Interviewer: The target is a DUF3848 domain-containing protein from Roseburia inulinivorans: MVELYEKIKDCCELELTRRDHQLVKNVKQLIPDIMEFTNMILEPSNFDCDTDMYDTLKAHHMGIIQDLMDGMDNQDEVLVMDSLYGGLLEFISLFLEESE

The starting antibody Fv, numbered sequentially along each chain, is: VH: QVQLVESGGGVVQPGRSLRLSCAASGFTISDYGMHWVRQAPGKGLEWVALITSEDDDQYYSDSVKGRFTISRDNSKNTLYLQLKSLRPDDTAVYYCVGELYDDEGIVDSHWGQGTLVTVSS VL: DIQMTQSPSSLSASIGDRVTITCRASRHVYKGVNWYQHKPGRAPKLLIYEASKLHAGVPSRFSGSGSGTDFTFTISSLQPEDFATYYCQQDVFAPHAFGGGTKVDIK

Predicted starting complex, target first:
Amino acid sequence: MVELYEKIKDCCELELTRRDHQLVKNVKQLIPDIMEFTNMILEPSNFDCDTDMYDTLKAHHMGIIQDLMDGMDNQDEVLVMDSLYGGLLEFISLFLEESE
Amino acid sequence: QVQLVESGGGVVQPGRSLRLSCAASGFTISDYGMHWVRQAPGKGLEWVALITSEDDDQYYSDSVKGRFTISRDNSKNTLYLQLKSLRPDDTAVYYCVGELYDDEGIVDSHWGQGTLVTVSS
Amino acid sequence: DIQMTQSPSSLSASIGDRVTITCRASRHVYKGVNWYQHKPGRAPKLLIYEASKLHAGVPSRFSGSGSGTDFTFTISSLQPEDFATYYCQQDVFAPHAFGGGTKVDIK
């Protein structure tokens, strides 16, 4: 999970620095890992919260994924970046517990 | 010394085609994102097209998509813009641009002096 | 597509004045805004990249700031050679987009 977070972050930040318009291509390499994370979210037995909390969490994640797939399908770099850098990274961070 | 020289502009009738060329010297265009930018008379700058340095992926403004084609020949260090189905509102000075961004934030930006395309009956 | 709304479209200022130009993106563009100077009969010249970074050889009186949607370009003390039209441009996302330009006249 930390590995996926860093992969997504590095992918987005590379595009923001290089401006080479490779975001959609590079994100394709991450799709298997993103789908593995999504499958984990879709399994309610992975969570020990009430049904309302789980349904909210699942709906939020699936909204992010829908936006990401729409961006990928349309070559929409803005939607892809917003879905990943603003959306999915923040969502994954809910599951990261690191003390400093 | 860095230089970009555009050519191929002229006066053409609506619906006709034109091919612009941009010869580069003093740098290697294959290392750069290469663009076309235009300026219609009395108007501001308008981005037209990009061909990327690594994969030669092509991007276009909506105003030209499906009508214009950007390409390059790295062996001649030359960028091209094929303009098809020209309209009067394509009348502009067309600039060739080479830009480089890297991990350290260094930016190179090279512009030609432009070539005029006039679309008029 | 991302639109860049630049303001004002023109201004007149005296030598030594502080000049401020703004640019607003229709969507978040992070720090992906450049500022160009364009003088009649010459090619445009890059002044500022990545919202705030000064391009090599550009005088320090030029500066930029902002991120997201709101960007500002400043000339701290206007000089006679600064008579030009200035453009913002977003270049993070294709299609790229220029602002409408700001013509700076020196009085």

Where does it sit?

Designer: On the target's R18 to K25 stretch, largely loop, and a helical patch including V78, M81 and Y85. Residues called heavy or light are the antibody's; the rest are the target's. Every structure and binding effect here is computed, not measured.

Interviewer: The first trial changes heavy L to F at position 50 and light F to P at 93. The leucine touches H21; the phenylalanine, E77, V78 and M81. Is affinity expected to increase?

Designer: No, a decrease is expected. No reliable pose emerges, so the cause is unclear.

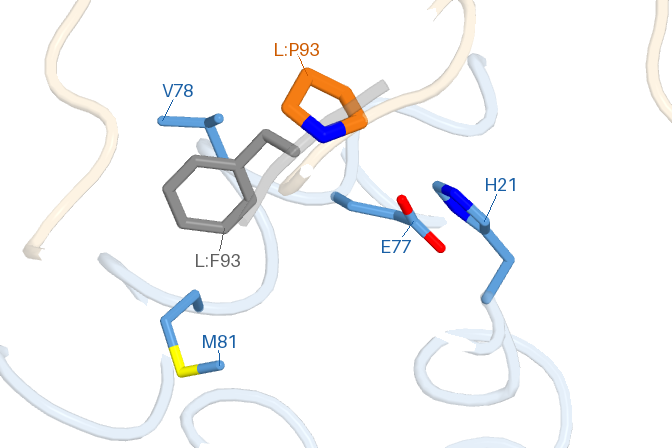
Light F to P at 93 near target E77, V78 and M81, with the old side chain gray, the new orange and the target blue. The close-ups each come from a single predicted structure, whose polar contacts are dashed; the description keeps to bonds found in a majority of the models.

Interviewer: Next, light K to Y at 31, which grazes R19, and light F to Y at 93, on that helical patch. A weaker or stronger partner?

Designer: Stronger, the prediction says, so this becomes the working design. Light Y93 keeps the same packing and light Y31 makes no lasting contact, leaving the gain unexplained.

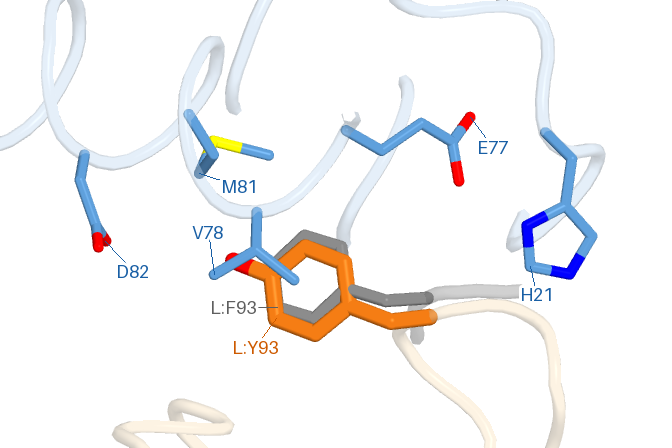
Light F to Y at 93, near target E77, V78 and M81.

Interviewer: What follows from heavy S to I at 53 and Y to L at 59? The serine has no stable contact; the tyrosine touches H21.

Designer: Predicted binding becomes much stronger, and both carry forward. Heavy L59 still touches H21, while heavy I53 packs against D20 and adds a backbone hydrogen bond. Heavy T52 and E54 also engage D20, suggesting CDR-H2 fits the target loop more closely.

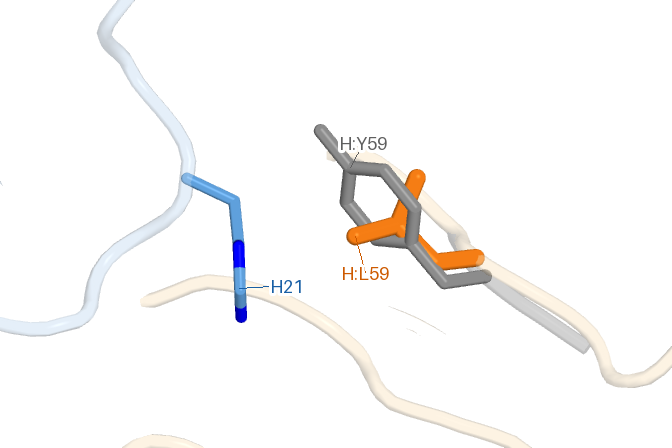
Heavy Y to L at 59, beside target H21.

Interviewer: Take light Y to F at 30, against L16, M81 and Y85, and light H to T at 96, hydrogen-bonded to H21. Does association weaken or strengthen?

Designer: It weakens greatly in the model. Light F30 keeps its packing, but light T96 hardly reaches H21 and heavy I53 loses D20. Threonine may be too short.

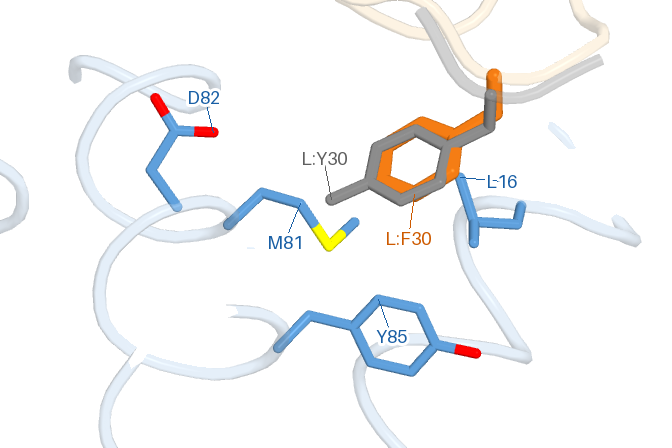
Light Y to F at 30, near target L16, M81 and Y85.

Interviewer: Now heavy T to G at 52, against D20, and D to N at 57, which holds Q22 and K25. A stronger binder?

Designer: No, predicted to be far weaker. Glycine loses D20, and asparagine bonds to H21's backbone instead. Lost packing and the missing salt bridge to K25 could both matter.

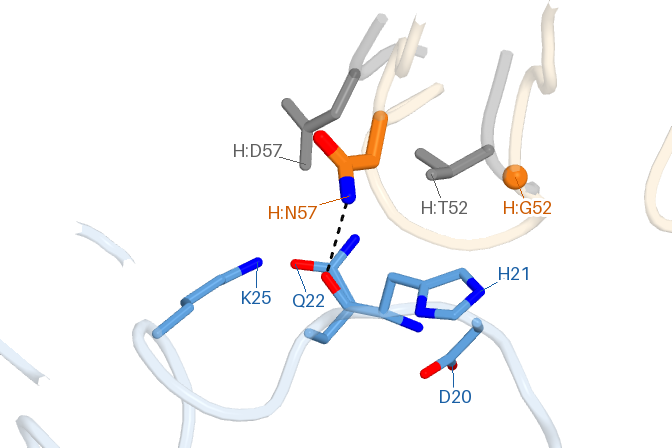
Heavy T to G at 52 and D to N at 57, near target D20, Q22 and K25.

Interviewer: Should heavy T to I at 52, on D20, with light Y to K at 93, on the helical patch, raise affinity?

Designer: No, a large drop is expected, with no dependable pose. Lysine may suit the greasy V78 and M81 poorly.

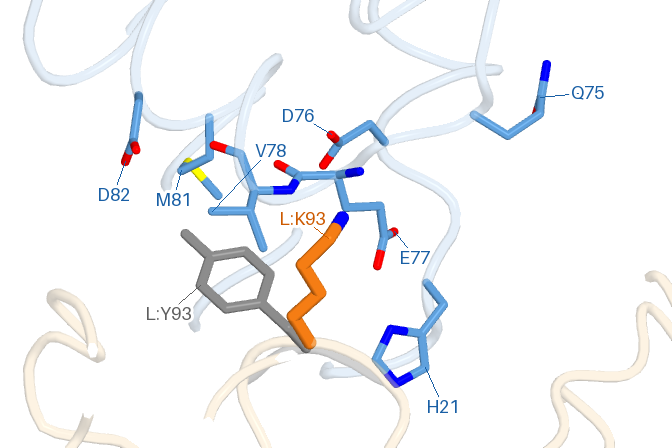
Light Y to K at 93, overlaid on the earlier pose near target V78 and M81.

Interviewer: Heavy L to Y at 59, on H21, comes with heavy Y to T at 101, on R18 and R19. Weaker or stronger?

Designer: Much weaker, by prediction. Heavy Y59 still touches H21. Heavy T101 bonds to R18's backbone but leaves R19, and heavy I53 loses D20. A broad ring probably covers both arginines better.

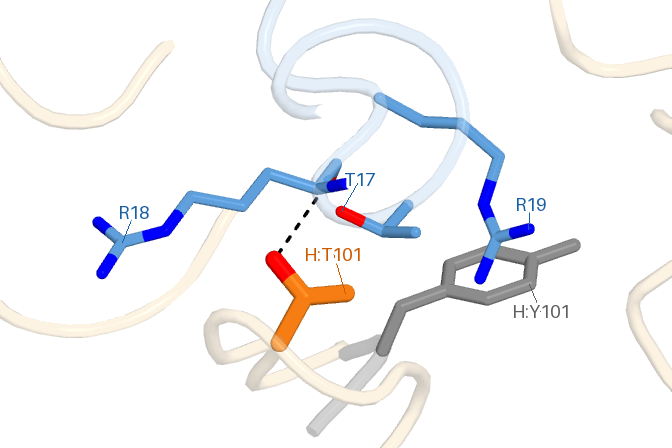
Heavy Y to T at 101, near target R18 and R19.

Interviewer: What comes of heavy I to R at 53, on D20, and light Y to S at 93, on the helical patch?

Designer: Modelled binding becomes much weaker. The arginine forms a salt bridge with D20 but approaches the like-charged R18, and serine only brushes the patch. Repulsion and lost packing may outweigh the bridge.

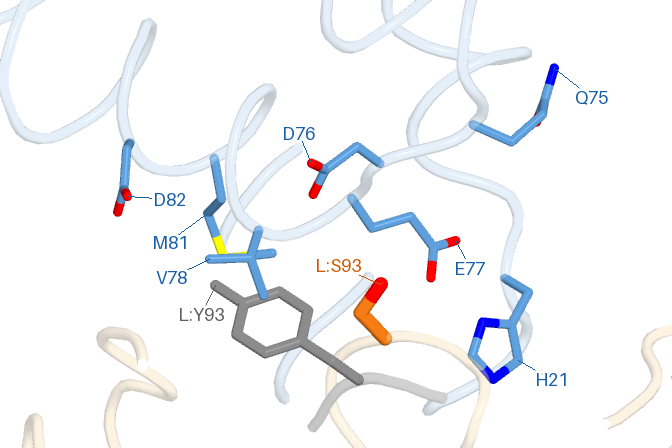
Light Y to S at 93, near target E77, V78 and M81.

Interviewer: Consider heavy Y to E at 101, and light Y to L at 30, E to Y at 50 and H to L at 96. The originals meet, respectively, both arginines, the helical patch, R19 and H21. Is association weakened or strengthened?

Designer: Greatly weakened, in the prediction. Without a trustworthy pose, no single mutation can be blamed.

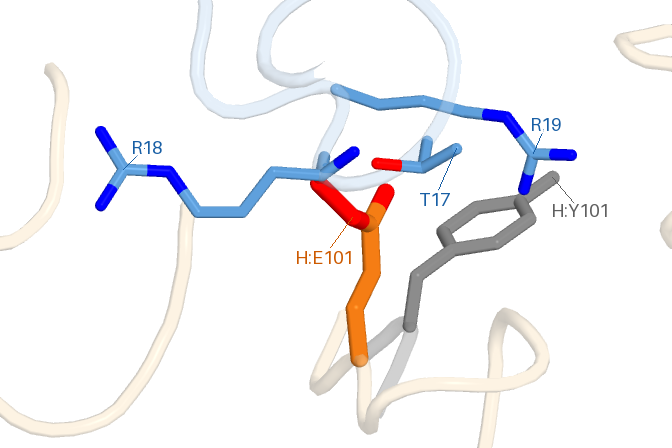
Heavy Y to E at 101, near target R18 and R19.

Interviewer: Next come heavy I to V at 53 and E to I at 54, on D20 and Q22, plus light A to V at 94 and H to P at 96, both near H21. A stronger binder?

Designer: No, computed as far weaker. Heavy I54 packs on D20 and light V94 on H21, but heavy V53 scarcely reaches D20 and proline lets go of H21. Those losses plausibly dominate.

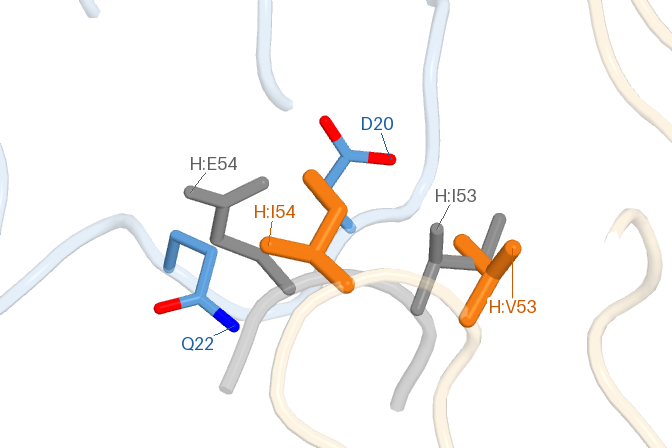
Heavy I to V at 53 and E to I at 54, near target D20 and Q22.

Interviewer: Is a gain expected from heavy I to K at 53 and D to N at 55, with light E to Y at 50 and H to S at 96? The originals hold D20, K25, R19 and H21, respectively.

Designer: No, a large loss is expected. Lysine keeps only the backbone bond, asparagine bonds to Q22, tyrosine lies against T17 and R19, and serine loses H21. Removing the acids' salt bridges likely contributes.

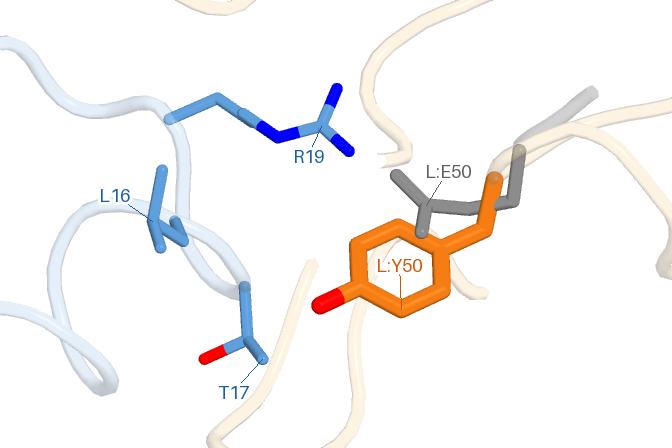
Light E to Y at 50, near target T17 and R19.

Interviewer: Heavy E to Q at 99 and light Y to R at 31 lie off the interface. They join light A to L at 94, grazing H21, and H to E at 96, bonded to it. Weaker or stronger?

Designer: Weaker, the model suggests. Both light L94 and E96 contact H21, and the leucine's backbone bonds to E77. But heavy T52 and I53 lose D20, which may cost more.

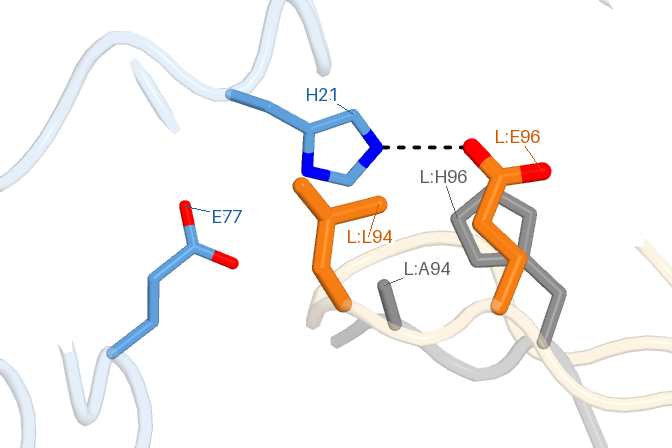
Light A to L at 94 and H to E at 96, near target H21 and E77.

Interviewer: What is the effect of heavy T to N at 52, on D20, and D to Q at 102, skimming T17?

Designer: Predicted binding falls sharply. Glutamine still skims T17. Asparagine bonds to D20's backbone, but heavy I53 loses D20 and heavy E54 brings its negative charge close to it, probably a poor trade.

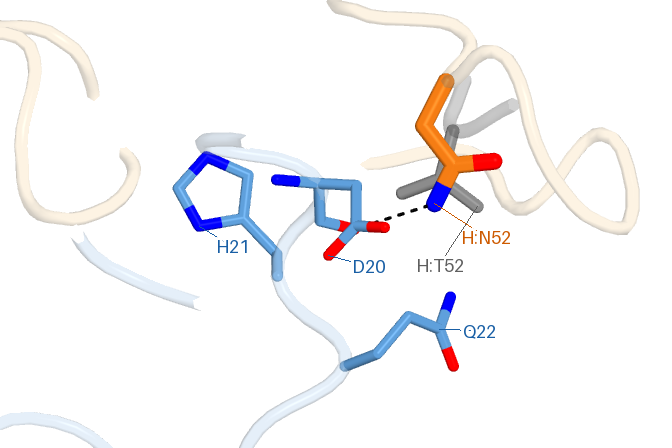
Heavy T to N at 52, near target D20.

Interviewer: Now heavy T to S at 28, E to I at 54, E to T at 99 and I to T at 106. Only position 54 has steady contacts, with D20 and Q22. Is association weakened or strengthened?

Designer: Strengthened, by prediction, and all enter the working design. Heavy I54 keeps those contacts, and heavy Y101 gains a backbone bond to R18. Removing an acid near D20 may help, though the same mutation also appears in an earlier losing combination.

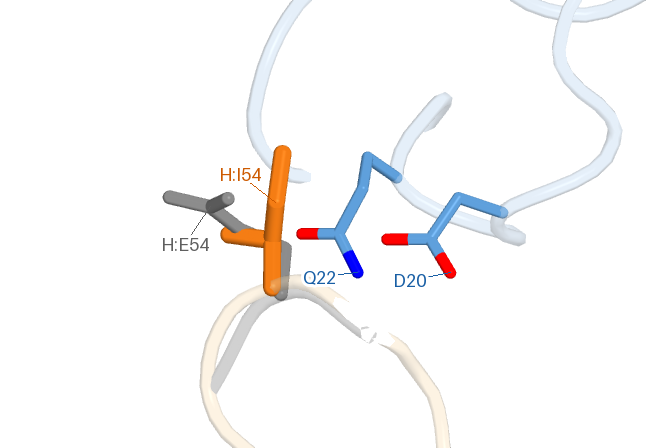
Heavy E to I at 54, near target D20 and Q22.

Interviewer: Does heavy I to N at 54, on D20 and Q22, with light E to W at 50, paired with R19, make a stronger binder?

Designer: No, a far weaker one in the model. Asparagine just grazes Q22, and heavy I53 loses D20. Tryptophan packs on L16 and R19, which apparently cannot offset those losses and the missing salt bridge.

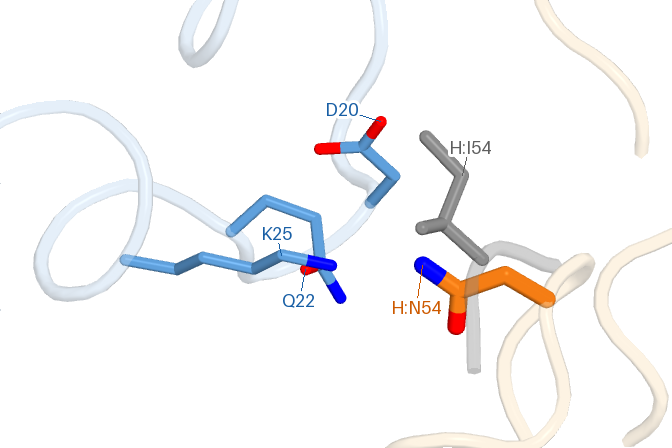
Heavy I to N at 54, near target D20 and Q22.

Interviewer: Take heavy I to S at 53, I to E at 54, Q to K at 58 and L to Y at 59. Position 58 has no steady contact; the others cover D20 to Q22. Should affinity rise?

Designer: No, a steep fall is expected. Heavy E54 still touches Q22 and heavy Y59 bonds to H21, but the hold on D20 disappears. This largely restores the starting CDR-H2, supporting the value of its mutations as a group.

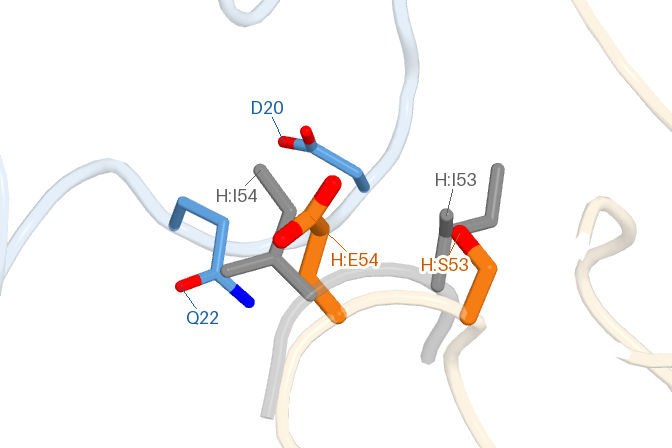
Heavy I to S at 53 and I to E at 54, near target D20 and Q22.

Interviewer: Light D to Q at 91, salt-bridged to R19, comes with light V to R at 92, which lightly touches R19 and its surroundings. Weaker or stronger?

Designer: Much weaker, it is predicted, with no convincing pose. Removing an acid and adding a positive charge beside R19 could be repulsive.

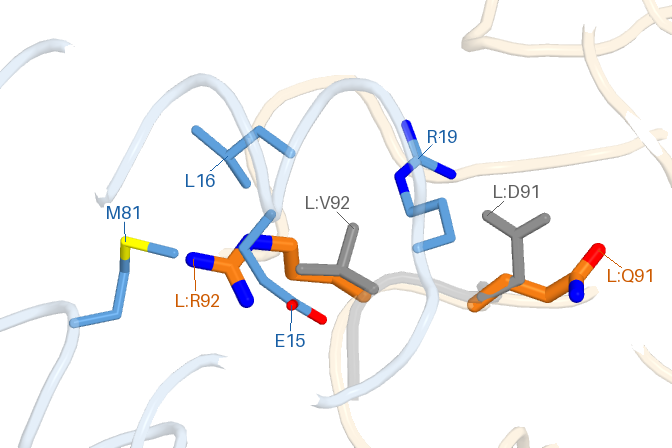
Light D to Q at 91 and V to R at 92, overlaid on the earlier pose near target R19.

Interviewer: Which design is best overall?

Designer: The one with heavy S28, I53, I54, L59, T99 and T106, and light Y31 and Y93. Its modelled interface is confident and its predicted binding far exceeds the start's: VH: QVQLVESGGGVVQPGRSLRLSCAASGFSISDYGMHWVRQAPGKGLEWVALITIIDDDQLYSDSVKGRFTISRDNSKNTLYLQLKSLRPDDTAVYYCVGTLYDDEGTVDSHWGQGTLVTVSS VL: DIQMTQSPSSLSASIGDRVTITCRASRHVYYGVNWYQHKPGRAPKLLIYEASKLHAGVPSRFSGSGSGTDFTFTISSLQPEDFATYYCQQDVYAPHAFGGGTKVDIK

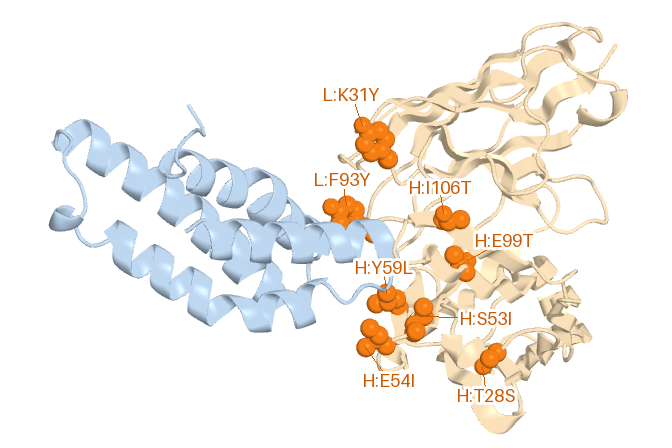
The final complex, target pale blue and binder pale orange, with changed side chains as orange spheres.

Interviewer: What does this target want?

Designer: The predictions favor heavy T52, I53, I54 and L59 fitted against D20 to Q22, with light H96 hydrogen-bonding to H21. They favor acids facing the target's positive charges: heavy D55 and D57 at K25, heavy D103 at R18, and light E50 and D91 at R19. Aromatic rings suit heavy 101, across the arginines, and light 30 and 93, on the helical patch.

They disfavor neutralizing those acids, shrinking those rings, replacing light H96, adding positive charge near the arginines, or loosening the hold on D20. Since mutations always come in groups, each single-position preference remains an inference.